Side-chain replacements in a minibinder against a DUF3617 family protein

The target was a DUF3617 family protein from a Betaproteobacteria bacterium, possibly a single domain of it: MAGSLALVCSAAAWATLPGVWEVTTSMQGAPSGERKSSATACVNVTQMKSGFEQAMLDISASGTLKGGLKCVVTDLVRSSAGSKWKASCEGPVGAMQGSGAATTEGASASLIQSFELQTPFGARPLKQVLQAKRLGDCK

The starting design was an 83-residue helical minibinder: SPDELAAFFFVLEFLTPDEARRWIRSVAKASGVPGSLRRAVRSLFRRWLAAQLRAFGAEDSEEAREEARSIRRYLAEVREEEQ

This is the structural model for those sequences.
Amino acid sequence: MAGSLALVCSAAAWATLPGVWEVTTSMQGAPSGERKSSATACVNVTQMKSGFEQAMLDISASGTLKGGLKCVVTDLVRSSAGSKWKASCEGPVGAMQGSGAATTEGASASLIQSFELQTPFGARPLKQVLQAKRLGDCK
Amino acid sequence: SPDELAAFFFVLEFLTPDEARRWIRSVAKASGVPGSLRRAVRSLFRRWLAAQLRAFGAEDSEEAREEARSIRRYLAEVREEEQ
Repeated sequence: MAGSLALVCSAAAWATLPGVWEVTTSMQGAPSGERKSSATACVNVTQMKSGFEQAMLDISASGTLKGGLKCVVTDLVRSSAGSKWKASCEGPVGAMQGSGAATTEGASASLIQSFELQTPFGARPLKQVLQAKRLGDCK
Repeated sequence: SPDELAAFFFVLEFLTPDEARRWIRSVAKASGVPGSLRRAVRSLFRRWLAAQLRAFGAEDSEEAREEARSIRRYLAEVREEEQ
């Protein structure tokens, strides 16, 4: 059977695999440019059952030394085009509410969260972009 | 407080240099704020700008050089205003 690896299922199945995941986070919206950080963590079966999107956001939060966002994913909807959710986050300015979307391809995923940051000069768009990649099995 | 300072500097990064300068001046002039506290806020802001300048100056990219130039212009404006 030439297609024994045809059990590659779907890209979504790969994106739900436990393992070592690397998440690069970019915080966008500042006039001076984006800020980037990176973190890697082992994600086990239990963590992945809470949801792939939540697991990637948790890795992102662990890698941001200052000003990170700790988020909870709610109202998650998955489709063949990807997933969407609402996010309730805690960060340097306190509580923030936003929305998110993700797509997957192979052992990689792209997640975007959009927020409005309240400033003395009006609301400003703030985006958090994650690039996630599975590196292999946990050791 | 440490939490208020963290929130302040987080928001500050999303402002233009002109907006940041206006906000710093507003905080420094707020009623009920002792002069020593106003000076502390300005000192922390200058140190924060200097740290940002060192970080961007260490990167060898056009984006980092443009950011460093922007920070230098802002520091010069802040110093001139203080005179």

The site consisted mainly of target strands and loops. On the binder's first helix, Ala7, Phe10, Val11 and Phe14 covered a largely nonpolar target surface that included Ala30, Pro92, Val93, Leu117, Thr119 and Leu126. Binder Leu15 and the second helix gathered around target Phe121, while binder Glu13 and Glu19 formed salt bridges with target Arg35 and Arg124, respectively. All structures and binding effects described here came from a prediction model, not from laboratory tests.

With A7I in place, the binder was predicted to bind less well than the starting design. Ala7 had rested against target Val93, and the mutant could not be placed reliably on the target. A branched side chain may have been too bulky for this spot.

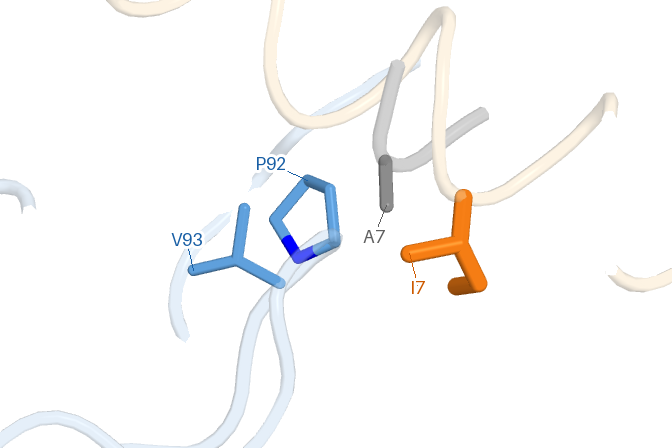
A7I near target Pro92 and Val93, with the mutant overlaid on the earlier pose (old side chain gray, new orange, target residues blue). Dashes in these pictures mark polar contacts in a single prediction; a bond that most other predictions lack is treated as absent in the text.

Given F14I, the model expected greatly diminished binding. Phe14 had spanned target Gly29, Ala30, Leu117 and Leu126, and without it no dependable pose emerged. Isoleucine is also hydrophobic, but probably lacked the reach and flat face of the ring.

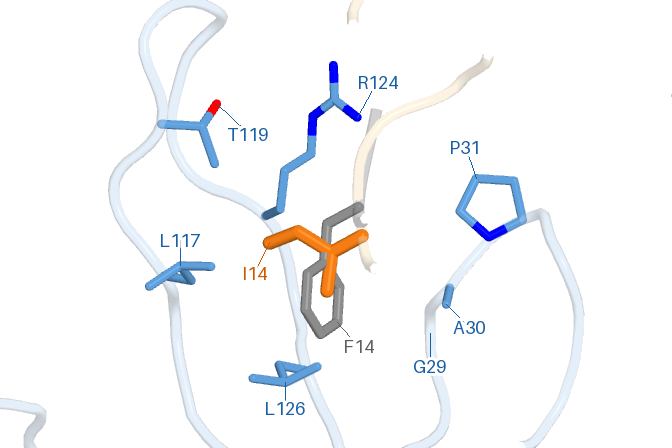
F14I amid target Gly29, Ala30, Leu117 and Leu126.

The double mutant A7I/F14M was examined next, and predicted binding fell sharply. Its pose was again uncertain. Flexible methionine may have been a poor substitute for the ring, but its effect could not be separated from that of A7I. The starting design remained the current lead.

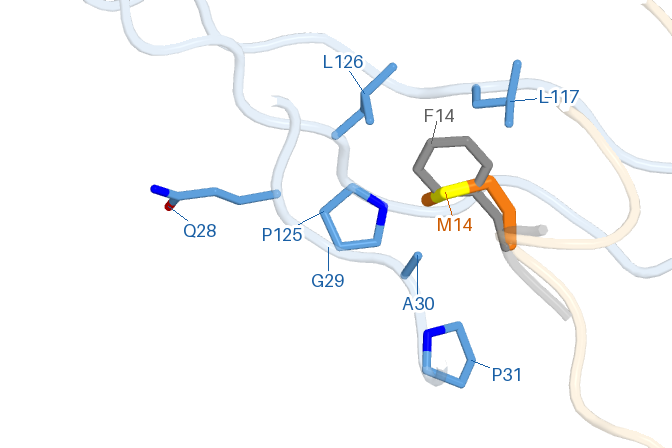
F14M near target Gly29, Ala30, Leu117 and Leu126.

With E4Y in place, the binder appeared in the model to outbind the current lead. Glu4, on the first helix, had made no lasting contact, whereas tyrosine lay against target Pro92 and Val93. Aromatic rings stack well on proline, which plausibly explained the gain. E4Y was carried forward.

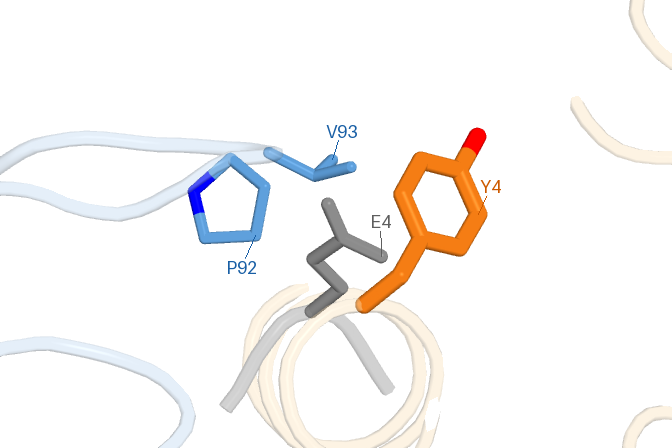
E4Y beside target Pro92 and Val93, with the old binder overlaid on the new pose.

The D3N mutant was predicted to bind about as well as the current lead. Aspartate and asparagine alike only grazed target Gly67, Gly68 and Pro92, so the charge seemed to matter little in this pose. Asp3 was retained.

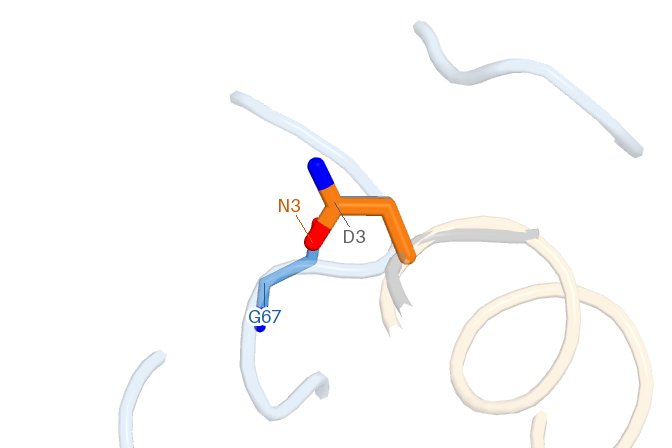
D3N near target Gly67.

Given A7G/E13N, the model expected improved binding. Ala7 had been pressed against target Gly68, Pro92 and Val93, while glycine merely brushed Gly68 and Val93. Asn13 exchanged the salt bridge to target Arg35 for a hydrogen bond and packing against it. Relief of crowding at position 7 would agree with the A7I result, but neither replacement was tested alone. Both were kept.

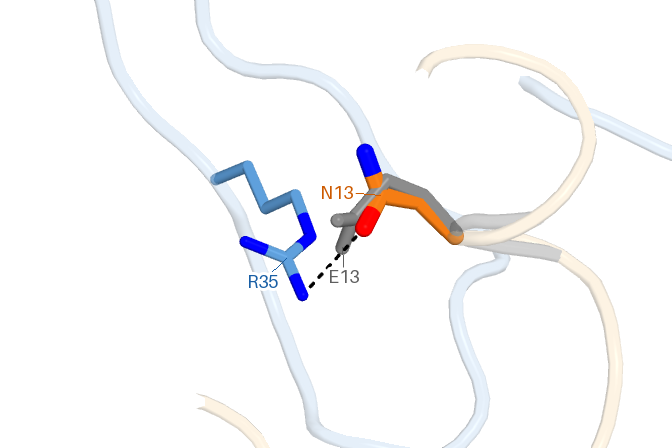
E13N beside target Arg35.

When F56Y was examined, predicted binding was enhanced. Both rings, projecting from the third helix, packed against target Ser32, so the contacts did not explain the gain. A hydroxyl may simply have suited this polar spot. The mutant became the current lead.

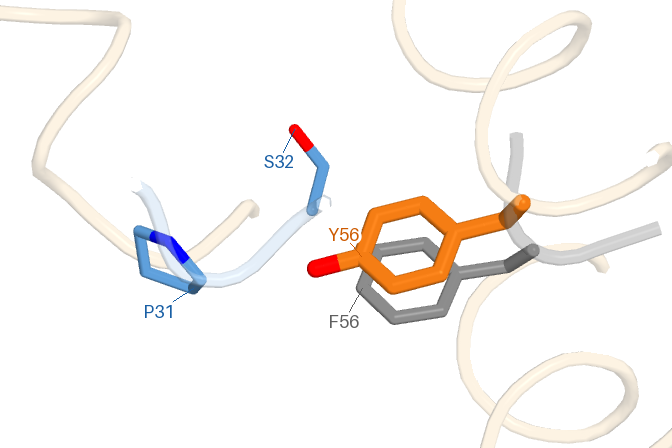
F56Y near target Pro31 and Ser32.

With A55R in place, the binder was predicted to underperform the current lead. Ala55 had scarcely reached target Ser32, whereas arginine packed against it and hydrogen-bonded to its backbone. Binder Tyr56, however, lost its own contact with Ser32, suggesting that the new interaction displaced a more useful one.

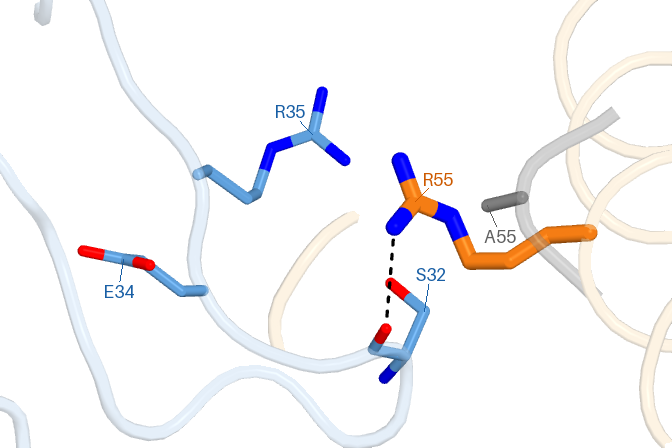
A55R with target Ser32, Glu34 and Arg35.

The F14Y mutant bound far worse in the model. Tyrosine preserved the contacts with target Gly29, Ala30, Leu117 and Leu126, but lost the one that Phe14 now made with Met27. The addition that had helped at position 56 was probably costly here, where the hydroxyl had to fit among nonpolar groups.

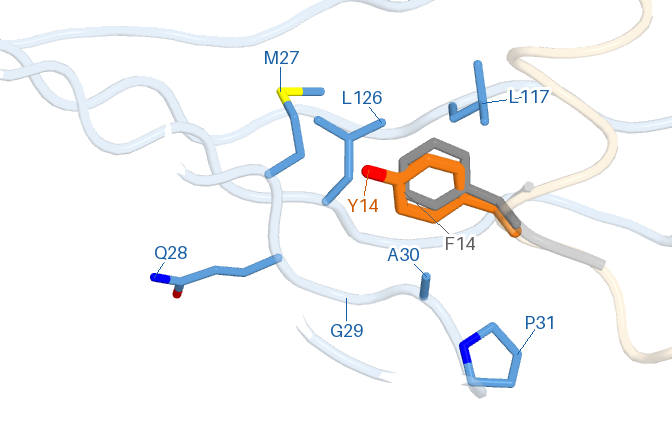
F14Y amid target Met27, Gly29, Ala30, Leu117 and Leu126.

Given F10Y/N13L, the expected binding was much weaker. Phe10 had come to lie against target Met27, Leu65, Leu69, Met96, Leu117 and Leu126. Tyrosine kept only the last two, meeting Gly67, Pro92 and Val93 instead. Leu13 could not hydrogen-bond to target Arg35 and hardly touched it. Binder Tyr4 also lost target Pro92 and Val93, and binder Phe14 lost Met27. Either replacement could have caused this rearrangement.

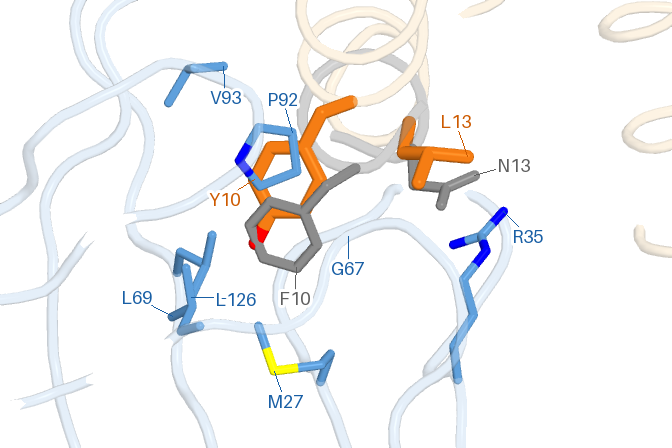
F10Y/N13L with target Met27, Arg35, Leu69, Pro92, Val93 and Leu126.

E59L was then examined, and predicted binding was essentially unaffected. Glu59, in a binder loop, had no persistent partner. Leucine reached target Ser32, and binder Tyr56 gained a contact with target Pro31, but these peripheral additions apparently counted for little. The replacement was not kept.

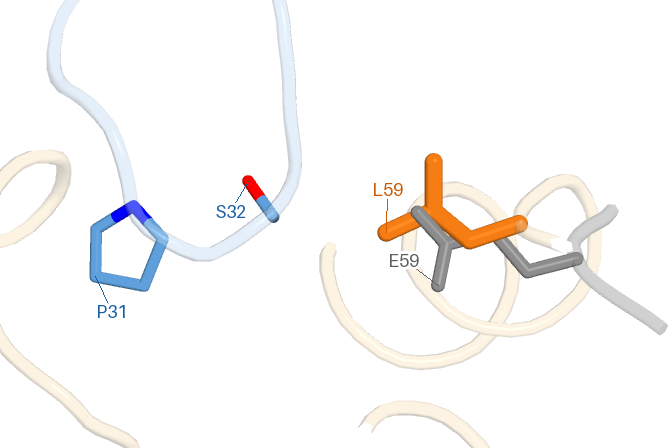
E59L near target Pro31 and Ser32.

With E19M in place, the modelled binder fell far short of the current lead and had no reliable pose. Glu19, on the second helix, had both packed against target Phe121 and paired with Arg124. Methionine could offer packing but no charge, which pointed to the salt bridge as the important loss.

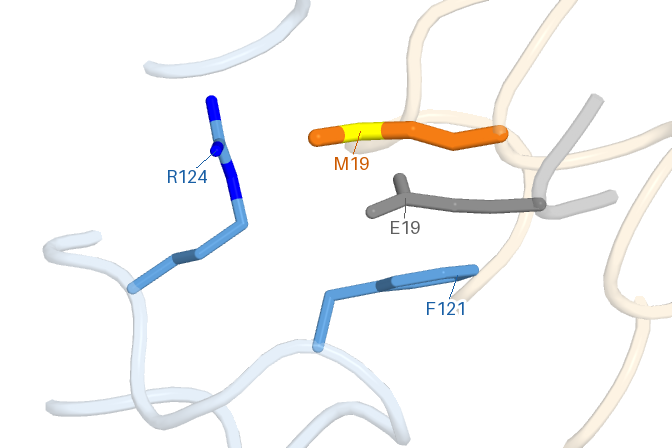
E19M near target Phe121 and Arg124.

The F8K/E19D mutant was predicted to bind far more weakly, and its placement was likewise uncertain. Lysine put a charge where Phe8 had covered target Val93. Aspartate kept the charge of Glu19 but, being one carbon shorter, may not have reached target Arg124. Their separate effects remained unknown.

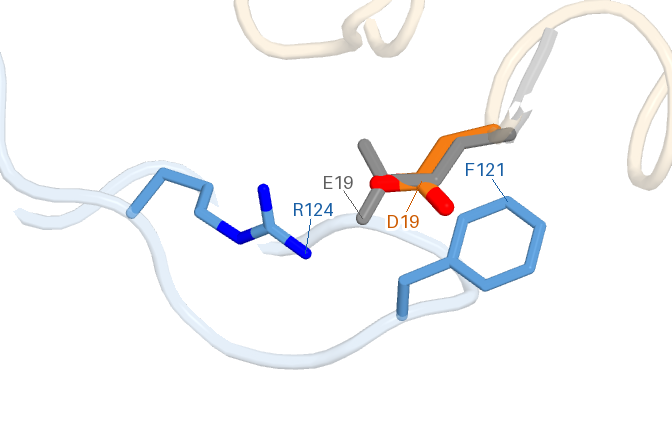
E19D near target Phe121 and Arg124, with the mutant overlaid on the earlier pose.

Given N13G, the model expected a large drop in binding. The hydrogen bond and packing with target Arg35 gave way to glancing contacts with Ala30, Pro31 and Arg35, much as with leucine. This suggested a need for a polar partner for Arg35, although glycine may also have loosened the helix.

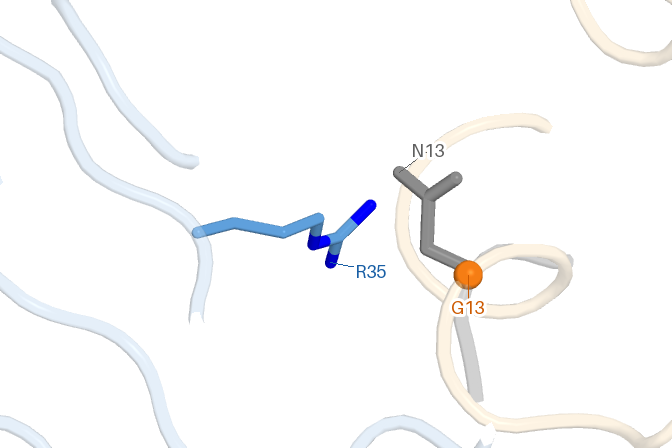
N13G beside target Arg35.

On examination, Y4A greatly diminished predicted binding. Alanine did not maintain the contacts with target Pro92 and Val93, and binder Asn13 no longer packed against target Arg35. Together with E4Y, this indicated that the ring itself helped, beyond any benefit of removing the glutamate.

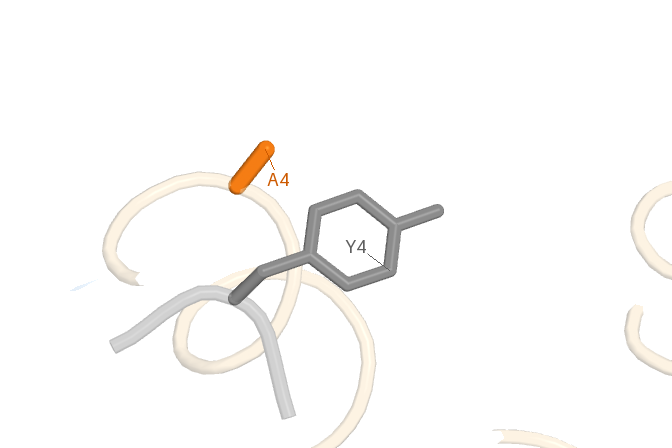
Y4A, with the old binder overlaid on the new pose and no target residue near enough to be drawn.

With D3G in place, the binder was predicted to trail the current lead by a wide margin. Asp3 by now formed a salt bridge with target Lys70, whereas glycine only skimmed Pro92. Binder Phe10 left target Met27 for Pro92 and Val93, which binder Tyr4 lost, while binder Tyr56 gained a hydrogen bond to the backbone of target Ser32. D3N had been tolerated before that bridge appeared, so the loss could reflect the missing bridge, a more flexible helix, or both.

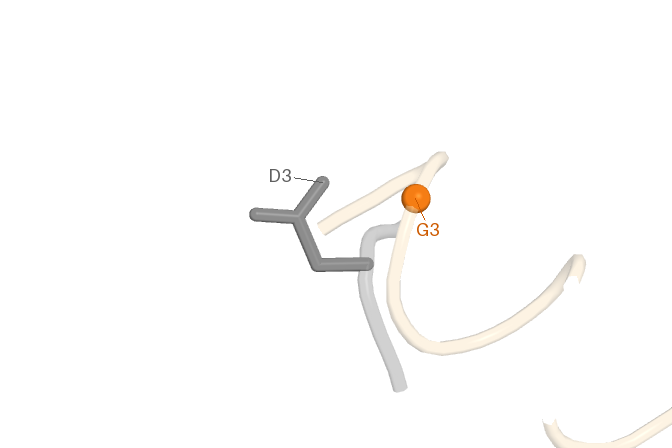
D3G, with the old binder overlaid on the new pose and no target residue within drawing range.

The F10I mutant was predicted to bind better than the current lead. Isoleucine kept target Leu65 and Leu69 and added Gly68, while giving up Met27, Met96, Leu117 and Leu126. Binder Phe9 also began to pack against target Arg35. The smaller side chain may have let the helix settle more comfortably despite touching fewer residues. F10I was kept.

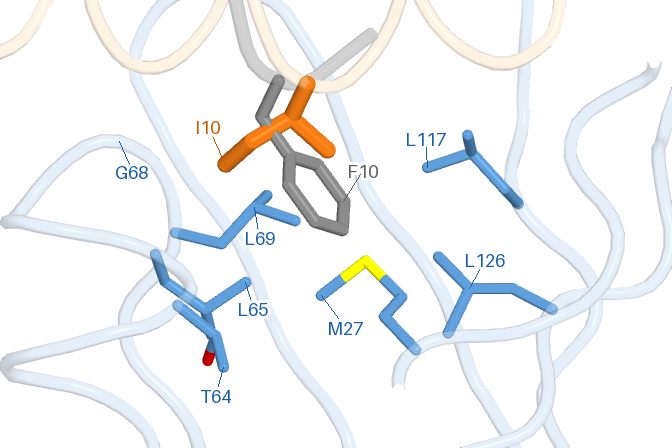
F10I with target Met27, Leu65, Gly68, Leu69, Leu117 and Leu126.

The best design overall carried E4Y/A7G/F10I/E13N/F56Y. It had a confidently modelled interface and was predicted to bind far better than the starting design: SPDYLAGFFIVLNFLTPDEARRWIRSVAKASGVPGSLRRAVRSLFRRWLAAQLRAYGAEDSEEAREEARSIRRYLAEVREEEQ

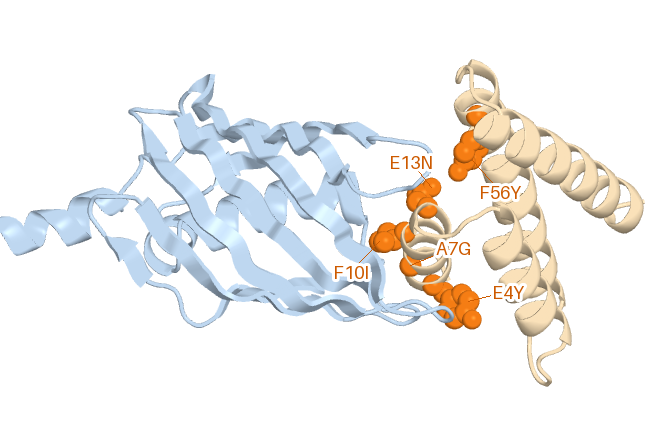
The final complex, with the target pale blue, the binder pale orange and the side chains that differ from the start as orange spheres.

For this target, the predictions favored a closely fitted hydrophobic face on the binder's first helix. It needed phenylalanine at position 14 against target Met27, Leu117 and Leu126, a ring such as tyrosine at 4 over Pro92 and Val93, and a compact nonpolar residue such as isoleucine at 10 beside Leu65 and Leu69. Position 7 appeared to suit a small residue. Binder Phe8, Val11, Leu15, Arg22 and Trp23 completed the packing on target Val93, Thr119 and Phe121, but were not tested individually.

Around this core, the predictions favored polar partners for the target's basic residues: binder Glu19 for Arg124, Asn13 for Arg35 and Asp3 for Lys70, with Tyr56 beside target Ser32. They disfavored bulk at position 7, a hydroxyl or a missing ring at 14, glycine at 3 or 13, loss of the charge at 19, and arginine at 55, whose new contacts came at a neighbor's expense.